# Changing a nanobody's loops against a bacterial CULT domain

The surface this nanobody covered was a patchwork of short strands and loops, mixing aromatic and aliphatic side chains with polar groups. It belonged to a CULT domain-containing protein from a Deltaproteobacteria bacterium. All structures and effects on binding here were a prediction model's best guesses, not measurements.

Target sequence: MLREDAQQAGGATRADADPVWRCASCGAEVARARDRIPLDGAATRAFVNPEGIEYVVAGFSEAAGCSEVSDPSPYWSWFPGCSWQVSLCRSCSAHLGWRFSGAARFYGLIVDRLTAP

Starting nanobody: QVQLQESGGGLVQPGGSLRLSCAASGLIVSFFPMGWFRQAPGKEREFVAMIGITGSKTDYADSVKGRFTISRDNGKNTVYLQMDSLKPEDTAVYYCAADLHGYGGSTEEEAYQSWGQGTQVTVSS

Co-folded model of the target and the binder:
């Protein structure tokens, strides 16, 4: 008997370890809470684009609910050594943030366009 | 996938008007700067008009200022180009384009990554 029924009691691992962040527009799953990463040591960072629009951004190592729609661009990158691509919600096409690549690989997602778990 | 589809082109006499539409799918137009370009036979494609993310930033080629107006209807996910006082030199294929990088204010076609198939406008007596 290779299975130990008494050792599978839920006290060792909790299902709440897999909460998800969702697109605020359509509710689709975007990223897992366990893939959240700090940005320069902070939970979020604020950035302003050339048109003056402010984005409060959270970092993720993976965001399976996003798709990218452009080639990587190095211009005006908020993260030195990285190029970036716009990331859209895979389900509804809302602009959710950017995928960064180069010196590091991660997603910066716009917090007010997500619903936290 | 991002798709932009132009419509509203046609044949019109000098002094006439046309309204072009650019319907988008796979992209929400209110999140990105949008532009119109045109290409006459044998010429390079040239900038016509752009509208920024907020809608208050617009720019026009000198040759169309005062005659053309770009606008956006976010509820229909559509960008428009109203063309008044049309001249024979406005004859071209008109293209809608999206600036997916979000730089805004760009009159260069290289700043735009998604393009429609074009709609023909012919101004002839």
């Amino acid at each position: 008997m290779l299975r130990e029924d008494a050792q599978q009691a839920g006290g060792a691992t909790r299902a709440d370890a897999d909460p998800v962040w969702r697109c605020a527009s359509c509710g689709a799953e975007v990223a897992r809470a366990r893939d959240r990463i700090p940005l320069d040591g902070a939970a979020t960072r604020a950035f302003v684009n050339p048109e003056g629009i402010e984005y409060v951004v959270a970092g993720f190592s993976e965001a399976a609910g996003c798709s990218e729609v452009s080639d990587p661009s190095p211009y005006w990158s908020w993260f030195p050594g990285c190029s970036w691509q716009v990331s859209l919600c895979r389900s509804c096409s809302a602009h959710l943030g950017w995928r960064f690549s180069g010196a590091a690989r991660f997603y910066g997602l716009i917090v007010d366009r997500l619903t936290a778990p | 996938q991002v798709q932009l589809q132009e419509s509203g082109g046609g044949l019109v006499q000098p002094g006439g008007s046309l309204r072009l539409s650019c319907a988008a799918s796979g992209l929400i137009v209110s999140f990105f700067p949008m532009g119109w370009f045109r290409q006459a036979p044998g010429k390079e494609r040239e900038f016509v008009a752009m509208i920024g993310i907020t809608g208050s930033k617009t720019d026009y080629a000198d040759s169309v200022k005062g005659r053309f107006t770009i606008s956006r209807d976010n509820g229909k996910n559509t960008v428009y180009l109203q063309m008044d006082s049309l001249k024979p030199e406005d004859t071209a294929v008109y293209y809608c384009a999206a600036d997916l990088h979000g730089y805004g204010g760009s009159t260069e076609e290289e700043a735009y990554q998604s393009w429609g198939q074009g709609t023909q406008v012919t101004v002839s007596s």

Numbering runs sequentially along each chain rather than following an antibody scheme. Each step changed the nanobody and was compared with the reference, meaning the best design up to that point. Changes were carried forward only where noted.

## Step 1: P33D

The binder's P33, in CDR1, only grazed the target's E51. With P33D in place, predicted binding was far weaker than for the reference, and no reliable complex emerged. A carboxylate near E51 may have been repelled, or the loop may have needed proline's rigidity.

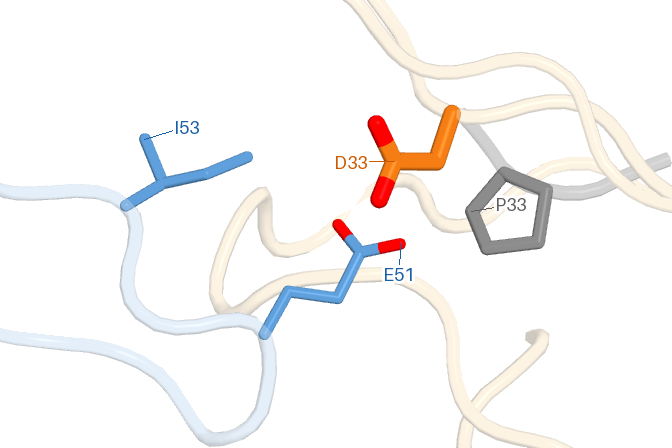
P33D near the target's E51 and I53, with the old side chain gray, the new one orange and target residues blue. The close-ups each come from a single predicted structure, whose polar contacts are dashed; a bond that most other predictions lack is treated as absent in the text.

## Step 2: Y103L

In CDR3, Y103 hydrogen-bonded to the target's S73 and lay against W76 and W84. The Y103L variant seemed, in the model, to bind about as strongly as the reference. Leucine touched the target's P50, Y75 and W84, suggesting that nonpolar contact could make up for the lost hydrogen bond.

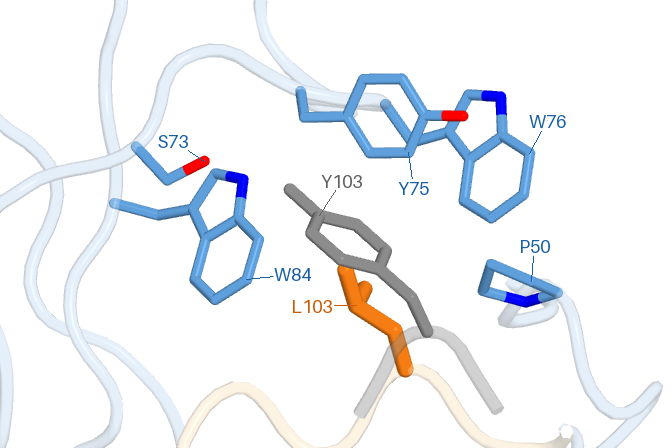
Y103L with the target's P50, S73, Y75, W76 and W84.

## Step 3: G26T, L27F and G102N

In CDR1, the G26 backbone hydrogen-bonded to the target's S93, which L27 brushed. G102 in CDR3 lightly touched the target's N49 and P50. The predicted consequence of the three changes was greatly weakened binding, with no trustworthy placement. Losing two glycines could have strained the loops, but no single change could be blamed.

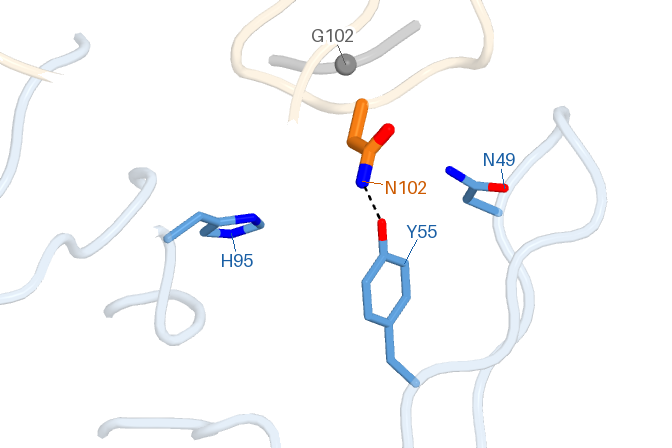
G102N with the target's N49, Y55 and H95.

## Step 4: T54V

T54 in CDR2 hydrogen-bonded to the target's E51 through both backbone and side chain, and touched the target's I53. With T54V, computed binding fell far below that of the reference, and the docking became uncertain. Valine has nearly threonine's shape but lacks its hydroxyl, so a polar group probably mattered here, for meeting E51 or shaping the loop.

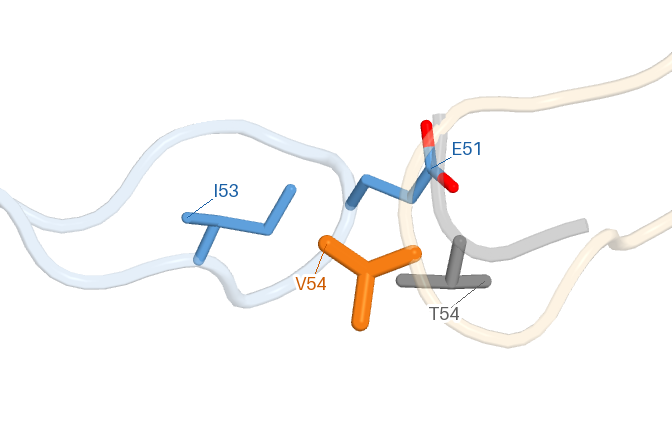
T54V overlaid on the earlier pose, beside the target's E51 and I53.

## Step 5: F32I, I53F and L100V

The binder's F32 (CDR1) rested on the target's V86, L88 and H95. Its I53 (CDR2) made a backbone hydrogen bond to the target's E51 and touched both E51 and the target's own I53, while L100 (CDR3) met the target's V69. This variant was predicted to bind much less strongly than the reference and found no convincing pose. All three positions stayed hydrophobic, which pointed to shape as the problem.

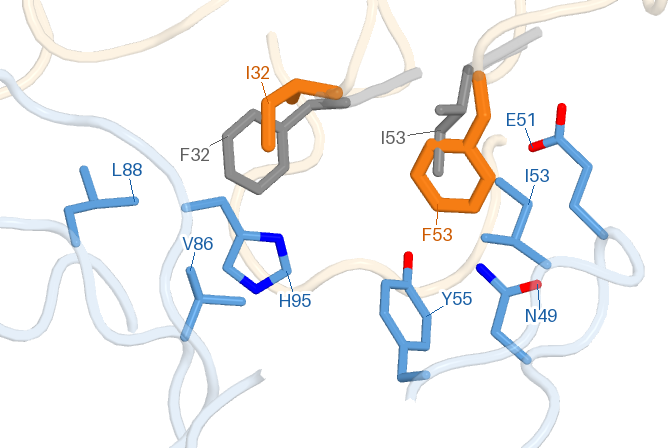
I53F and F32I overlaid on the earlier pose, with the target's E51, I53, V86, L88 and H95.

## Step 6: F32L, P33D and I53L

The binder's F32 covered the target's V86, L88 and H95, P33 skimmed E51, and the binder's I53 engaged the target's E51 and I53. The computed consequence was sharply weakened binding, without a dependable complex. P33D had done that alone, so little could be learned about the two leucines.

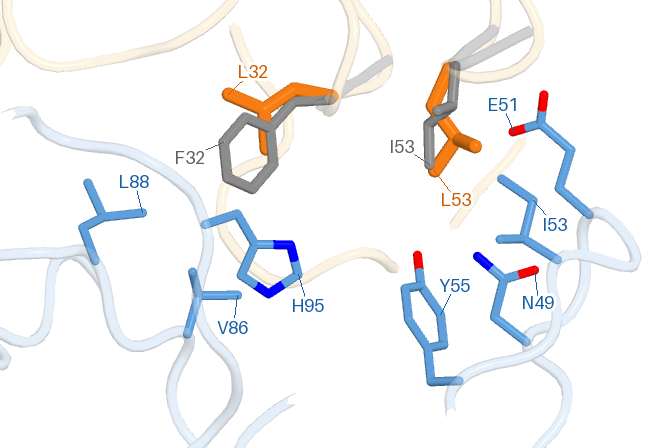
F32L and I53L overlaid on the earlier pose, with the target's E51, I53, V86, L88 and H95.

## Step 7: F32I

This change isolated the binder ring that lay on the target's V86, L88 and H95. With F32I alone, predicted binding was much weaker than for the reference, and the model could not settle on an arrangement. A shorter, branched side chain probably could not cover that patch as a flat ring did. This change alone could have accounted for step 5.

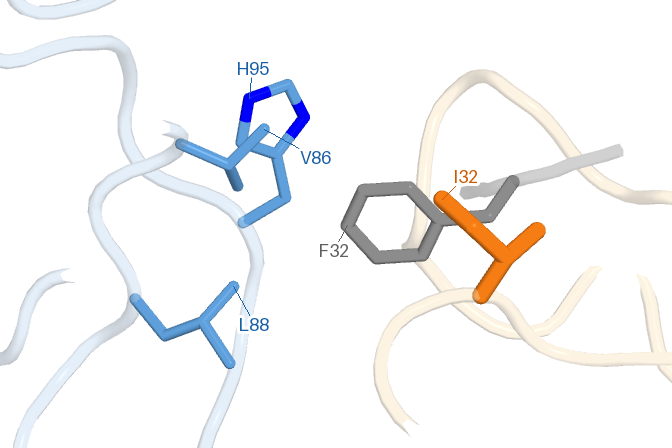
F32I with the target's V86, L88 and H95.

## Step 8: G26I, F32M and L100I

The binder's G26 had its backbone bond to the target's S93, F32 sat on V86, L88 and H95, and L100 touched V69. The variant appeared to bind far less strongly than the reference in the prediction, which gave no credible pose. That fitted a need for phenylalanine at 32, although either other change could have contributed.

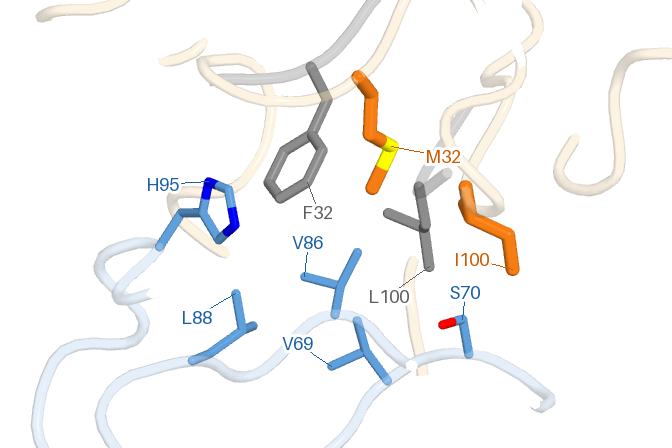
L100I and F32M with the target's V69, S70, V86, L88 and H95.

## Step 9: T54P

The binder's T54 held the target's E51 by backbone and side chain and touched the target's I53. The modelled consequence of T54P was severely weakened binding and an unresolved placement. Like valine, proline lacks the hydroxyl. It also has no backbone NH to donate and may have distorted CDR2.

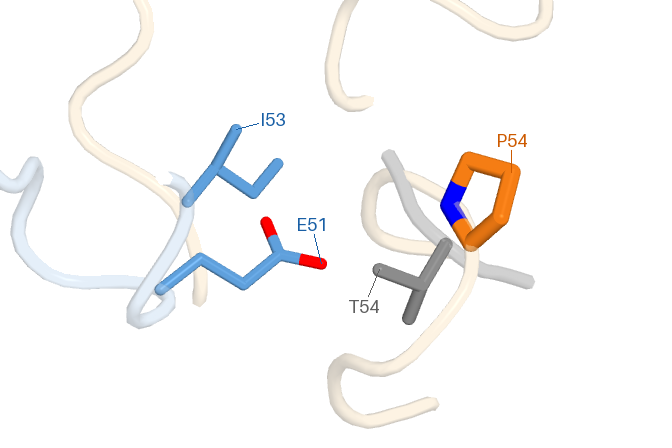
T54P overlaid on the earlier pose, beside the target's E51 and I53.

## Step 10: G104A

G104 in CDR3 had no lasting contact with the target. With G104A, expected binding was about the same as for the reference. Alanine made no lasting contact either, so there was apparently room for a methyl group but nothing for it to gain.

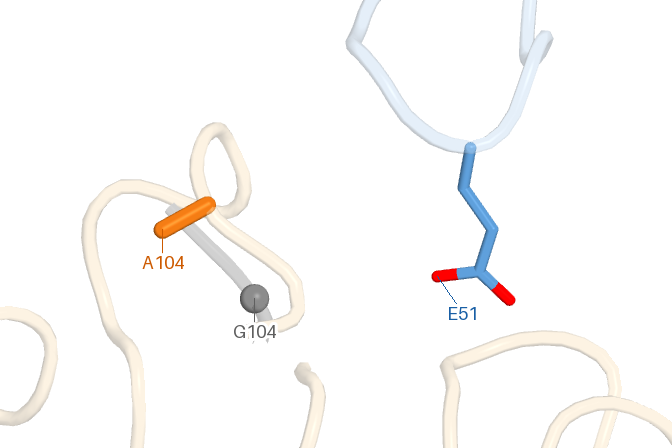
G104A with the target's E51.

## Step 11: F31Y

F31 in CDR1 lay against the target's A94, H95 and R113. The F31Y variant was predicted to bind more strongly than the reference and took its place. Tyrosine touched the same three residues, so the contacts did not explain the gain. A more polar ring may have suited the neighboring histidine and arginine.

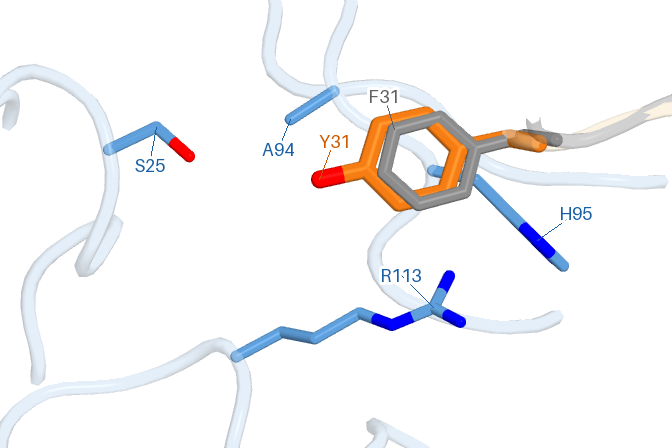
F31Y with the target's S25, A94, H95 and R113.

## Step 12: Y103F

In the new reference, the binder's Y103 hydrogen-bonded to the target's S73 and touched Y75 and W84. The predicted consequence of Y103F was strengthened binding, and the change was kept.

Phenylalanine shifted onto the target's W76, W78 and W98. The binder's A111 picked up the target's Y75, while L100 let go of V69 and H101 of S73. Removing the hydroxyl plausibly let the ring settle among the tryptophans. Leucine had only broken even, so an aromatic ring seemed to add something beyond hydrophobicity.

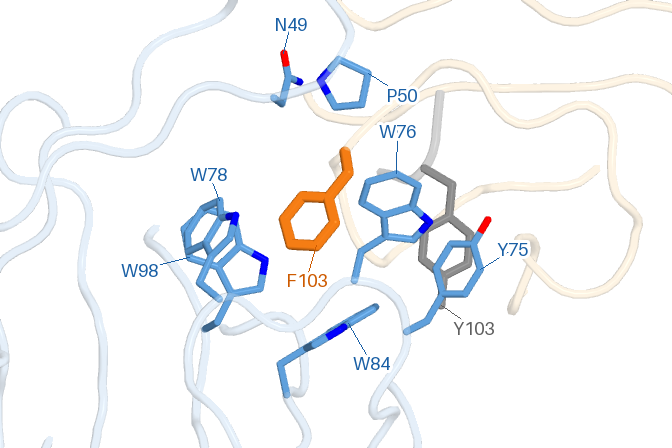
Y103F with the target's Y75, W76, W78, W84 and W98.

## Step 13: Y31D, G55S and E108P

The binder's Y31 rested on the target's A94, H95 and R113, whereas G55 (CDR2) and E108 (CDR3) had no persistent partners. With all three changes in place, computed binding was stronger than for the reference, and all were carried forward.

D31 formed a salt bridge with the target's R113, touched H95 and hydrogen-bonded to its backbone. S55 and P108 made no persistent contacts. Elsewhere, the binder's L100 gained the target's V69 and S70, and its Q113 bonded to the D71 backbone. The binder's I28 lost S93, G102 lost a backbone bond to N49, and F103 left W78. The charge pair was an appealing explanation, but this step could not separate the three changes.

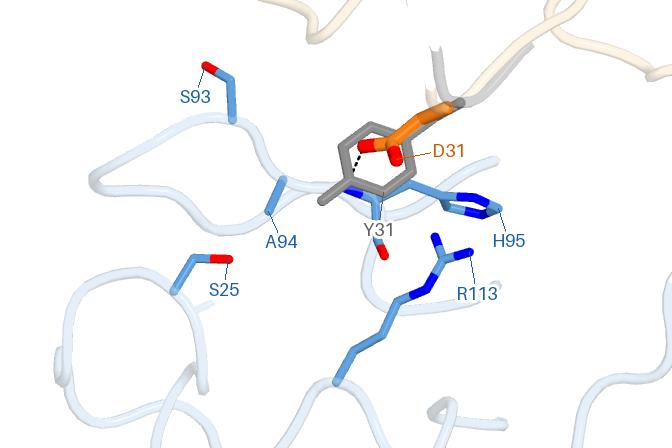
Y31D with the target's S93, A94, H95 and R113.

## Step 14: D31F

The binder's D31 paired with the target's R113 and bonded to the backbone of H95. The D31F variant seemed, by prediction, to bind less strongly than the reference. Phenylalanine lay on A94, H95 and R113 but could form neither polar interaction. With S55 and P108 unchanged, this showed aspartate was favored over phenylalanine, probably because it complemented the arginine.

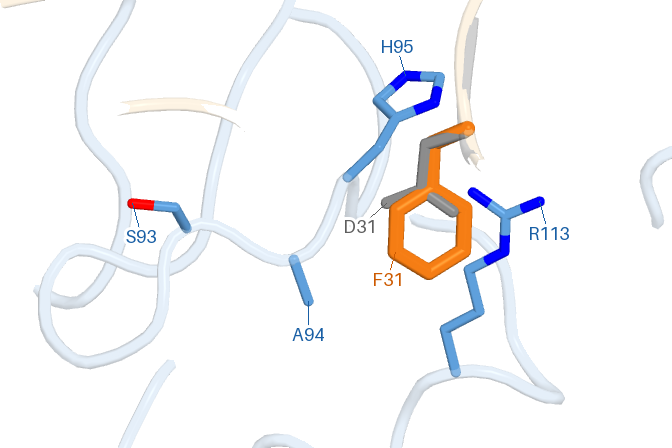
D31F with the target's S93, A94, H95 and R113.

## Step 15: K57R

K57 in CDR2 touched the target's E51 and hydrogen-bonded to its backbone. The expected consequence of K57R was preserved binding. Arginine stayed against E51 without that bond, and the binder's T54 lost its side-chain bond to E51 too. Either long, positive residue apparently served, and that one T54 bond was probably not the whole reason threonine mattered.

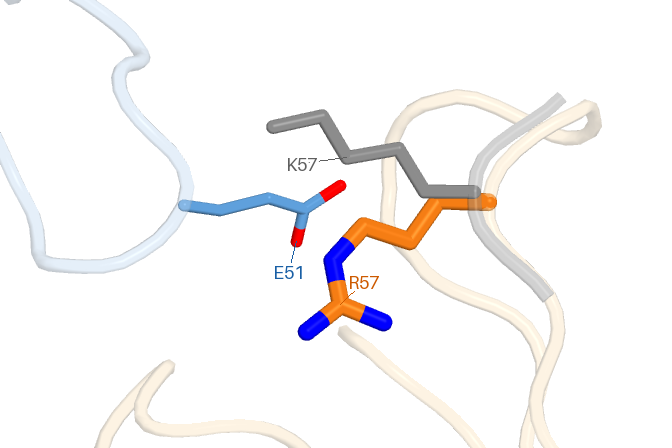
K57R beside the target's E51.

## Step 16: D31Y, F32Y and T54Y

The binder's D31 engaged the target's H95 and R113, F32 covered V86, L88 and H95, and T54 bonded to E51. With three tyrosines in place, predicted binding was far weaker than for the reference, and no believable complex remained. Tyrosine at 31 had been accommodated earlier, making an added hydroxyl at 32 or extra bulk at 54 the likelier cause.

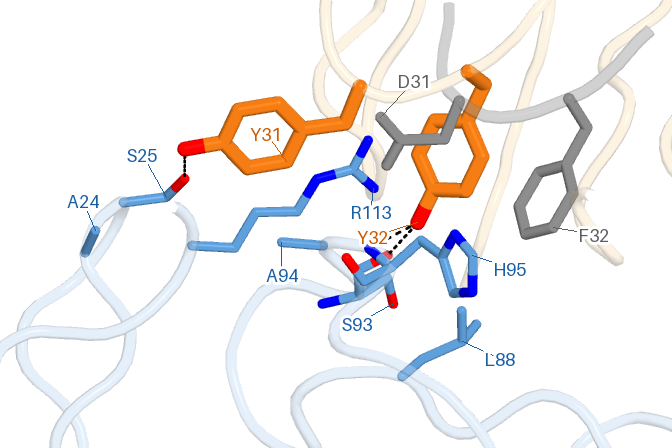
D31Y and F32Y with the target's L88, S93, A94, H95 and R113.

## Step 17: L27R

The binder's L27 made only glancing contact with the target's L88 and S93. The L27R variant was computed to bind much less strongly than the reference. Arginine brushed the target's S25, C92, S93 and A94. The binder's F103 gained W84, but T54 lost its side-chain bond to E51, L100 lost S70, and Q113 lost its bond to D71. Such distant shifts suggested that leucine had supported CDR1 and the overall seating in a way a charged residue could not.

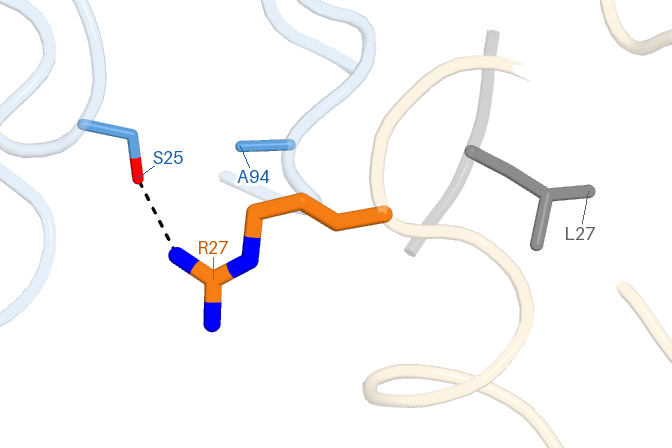
L27R with the target's S25 and A94, with the old binder overlaid on the new pose.

## Step 18: L27I

This change again replaced the binder leucine that skimmed the target's L88 and S93. The predicted consequence of L27I was essentially preserved binding. Isoleucine kept both light contacts, while the binder's F103 gained the target's W84 and Q113 lost its bond to D71. A similarly sized aliphatic residue apparently sufficed.

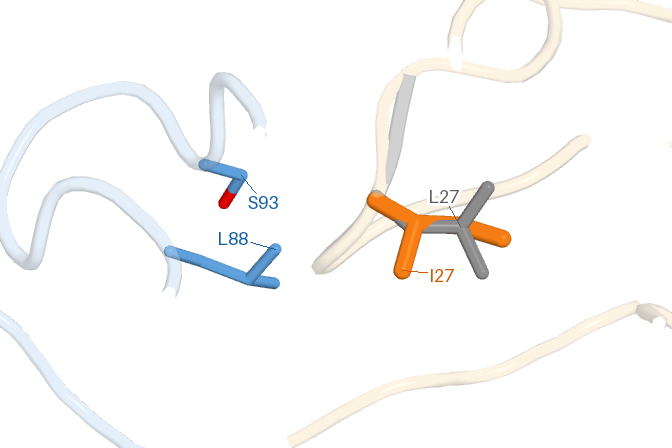
L27I with the target's L88 and S93.

## The resulting design

The best design overall came from step 13 and differed from the start by F31D, G55S, Y103F and E108P. It was predicted to bind far more strongly than the starting nanobody, with a confidently modelled interface.

Final sequence: QVQLQESGGGLVQPGGSLRLSCAASGLIVSDFPMGWFRQAPGKEREFVAMIGITSSKTDYADSVKGRFTISRDNGKNTVYLQMDSLKPEDTAVYYCAADLHGFGGSTPEEAYQSWGQGTQVTVSS

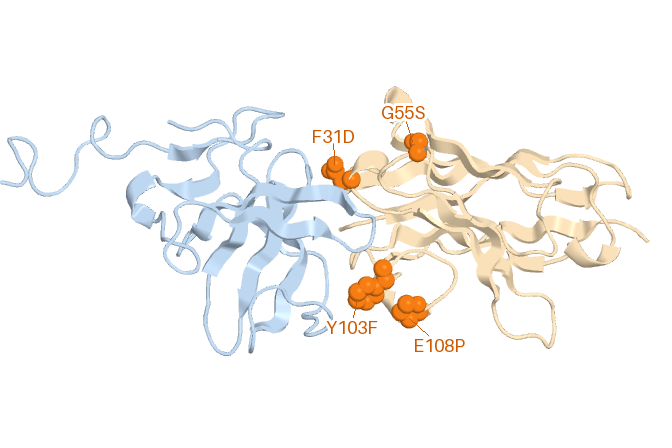
The final complex, with the target pale blue, the binder pale orange and side chains that differ from the start as orange spheres.

## What this target wanted from a binder

The predictions favored phenylalanine at binder position 32 over the target's V86, L88 and H95, and next to it an aspartate at 31 facing R113 and the H95 backbone. Around the target's E51, they favored keeping threonine at 54, accepted lysine or arginine at 57, and retained backbone bonds from 53 and 54.

In CDR3, the preference was for a ring without a hydroxyl at 103, which ended up against the target's Y75 and W76. The binder's L100 on V69 and S70 and H101 on S73 and W84 also carried the interface, though neither was changed alone. Position 27 took leucine or isoleucine, and the separate value of S55 and P108 remained unknown.

The clearest things to avoid, according to the predictions, were isoleucine at 32, aspartate at 33, valine or proline at 54, and arginine at 27. Even positions that hardly touched the target could be costly to change, presumably because they held the loops in shape.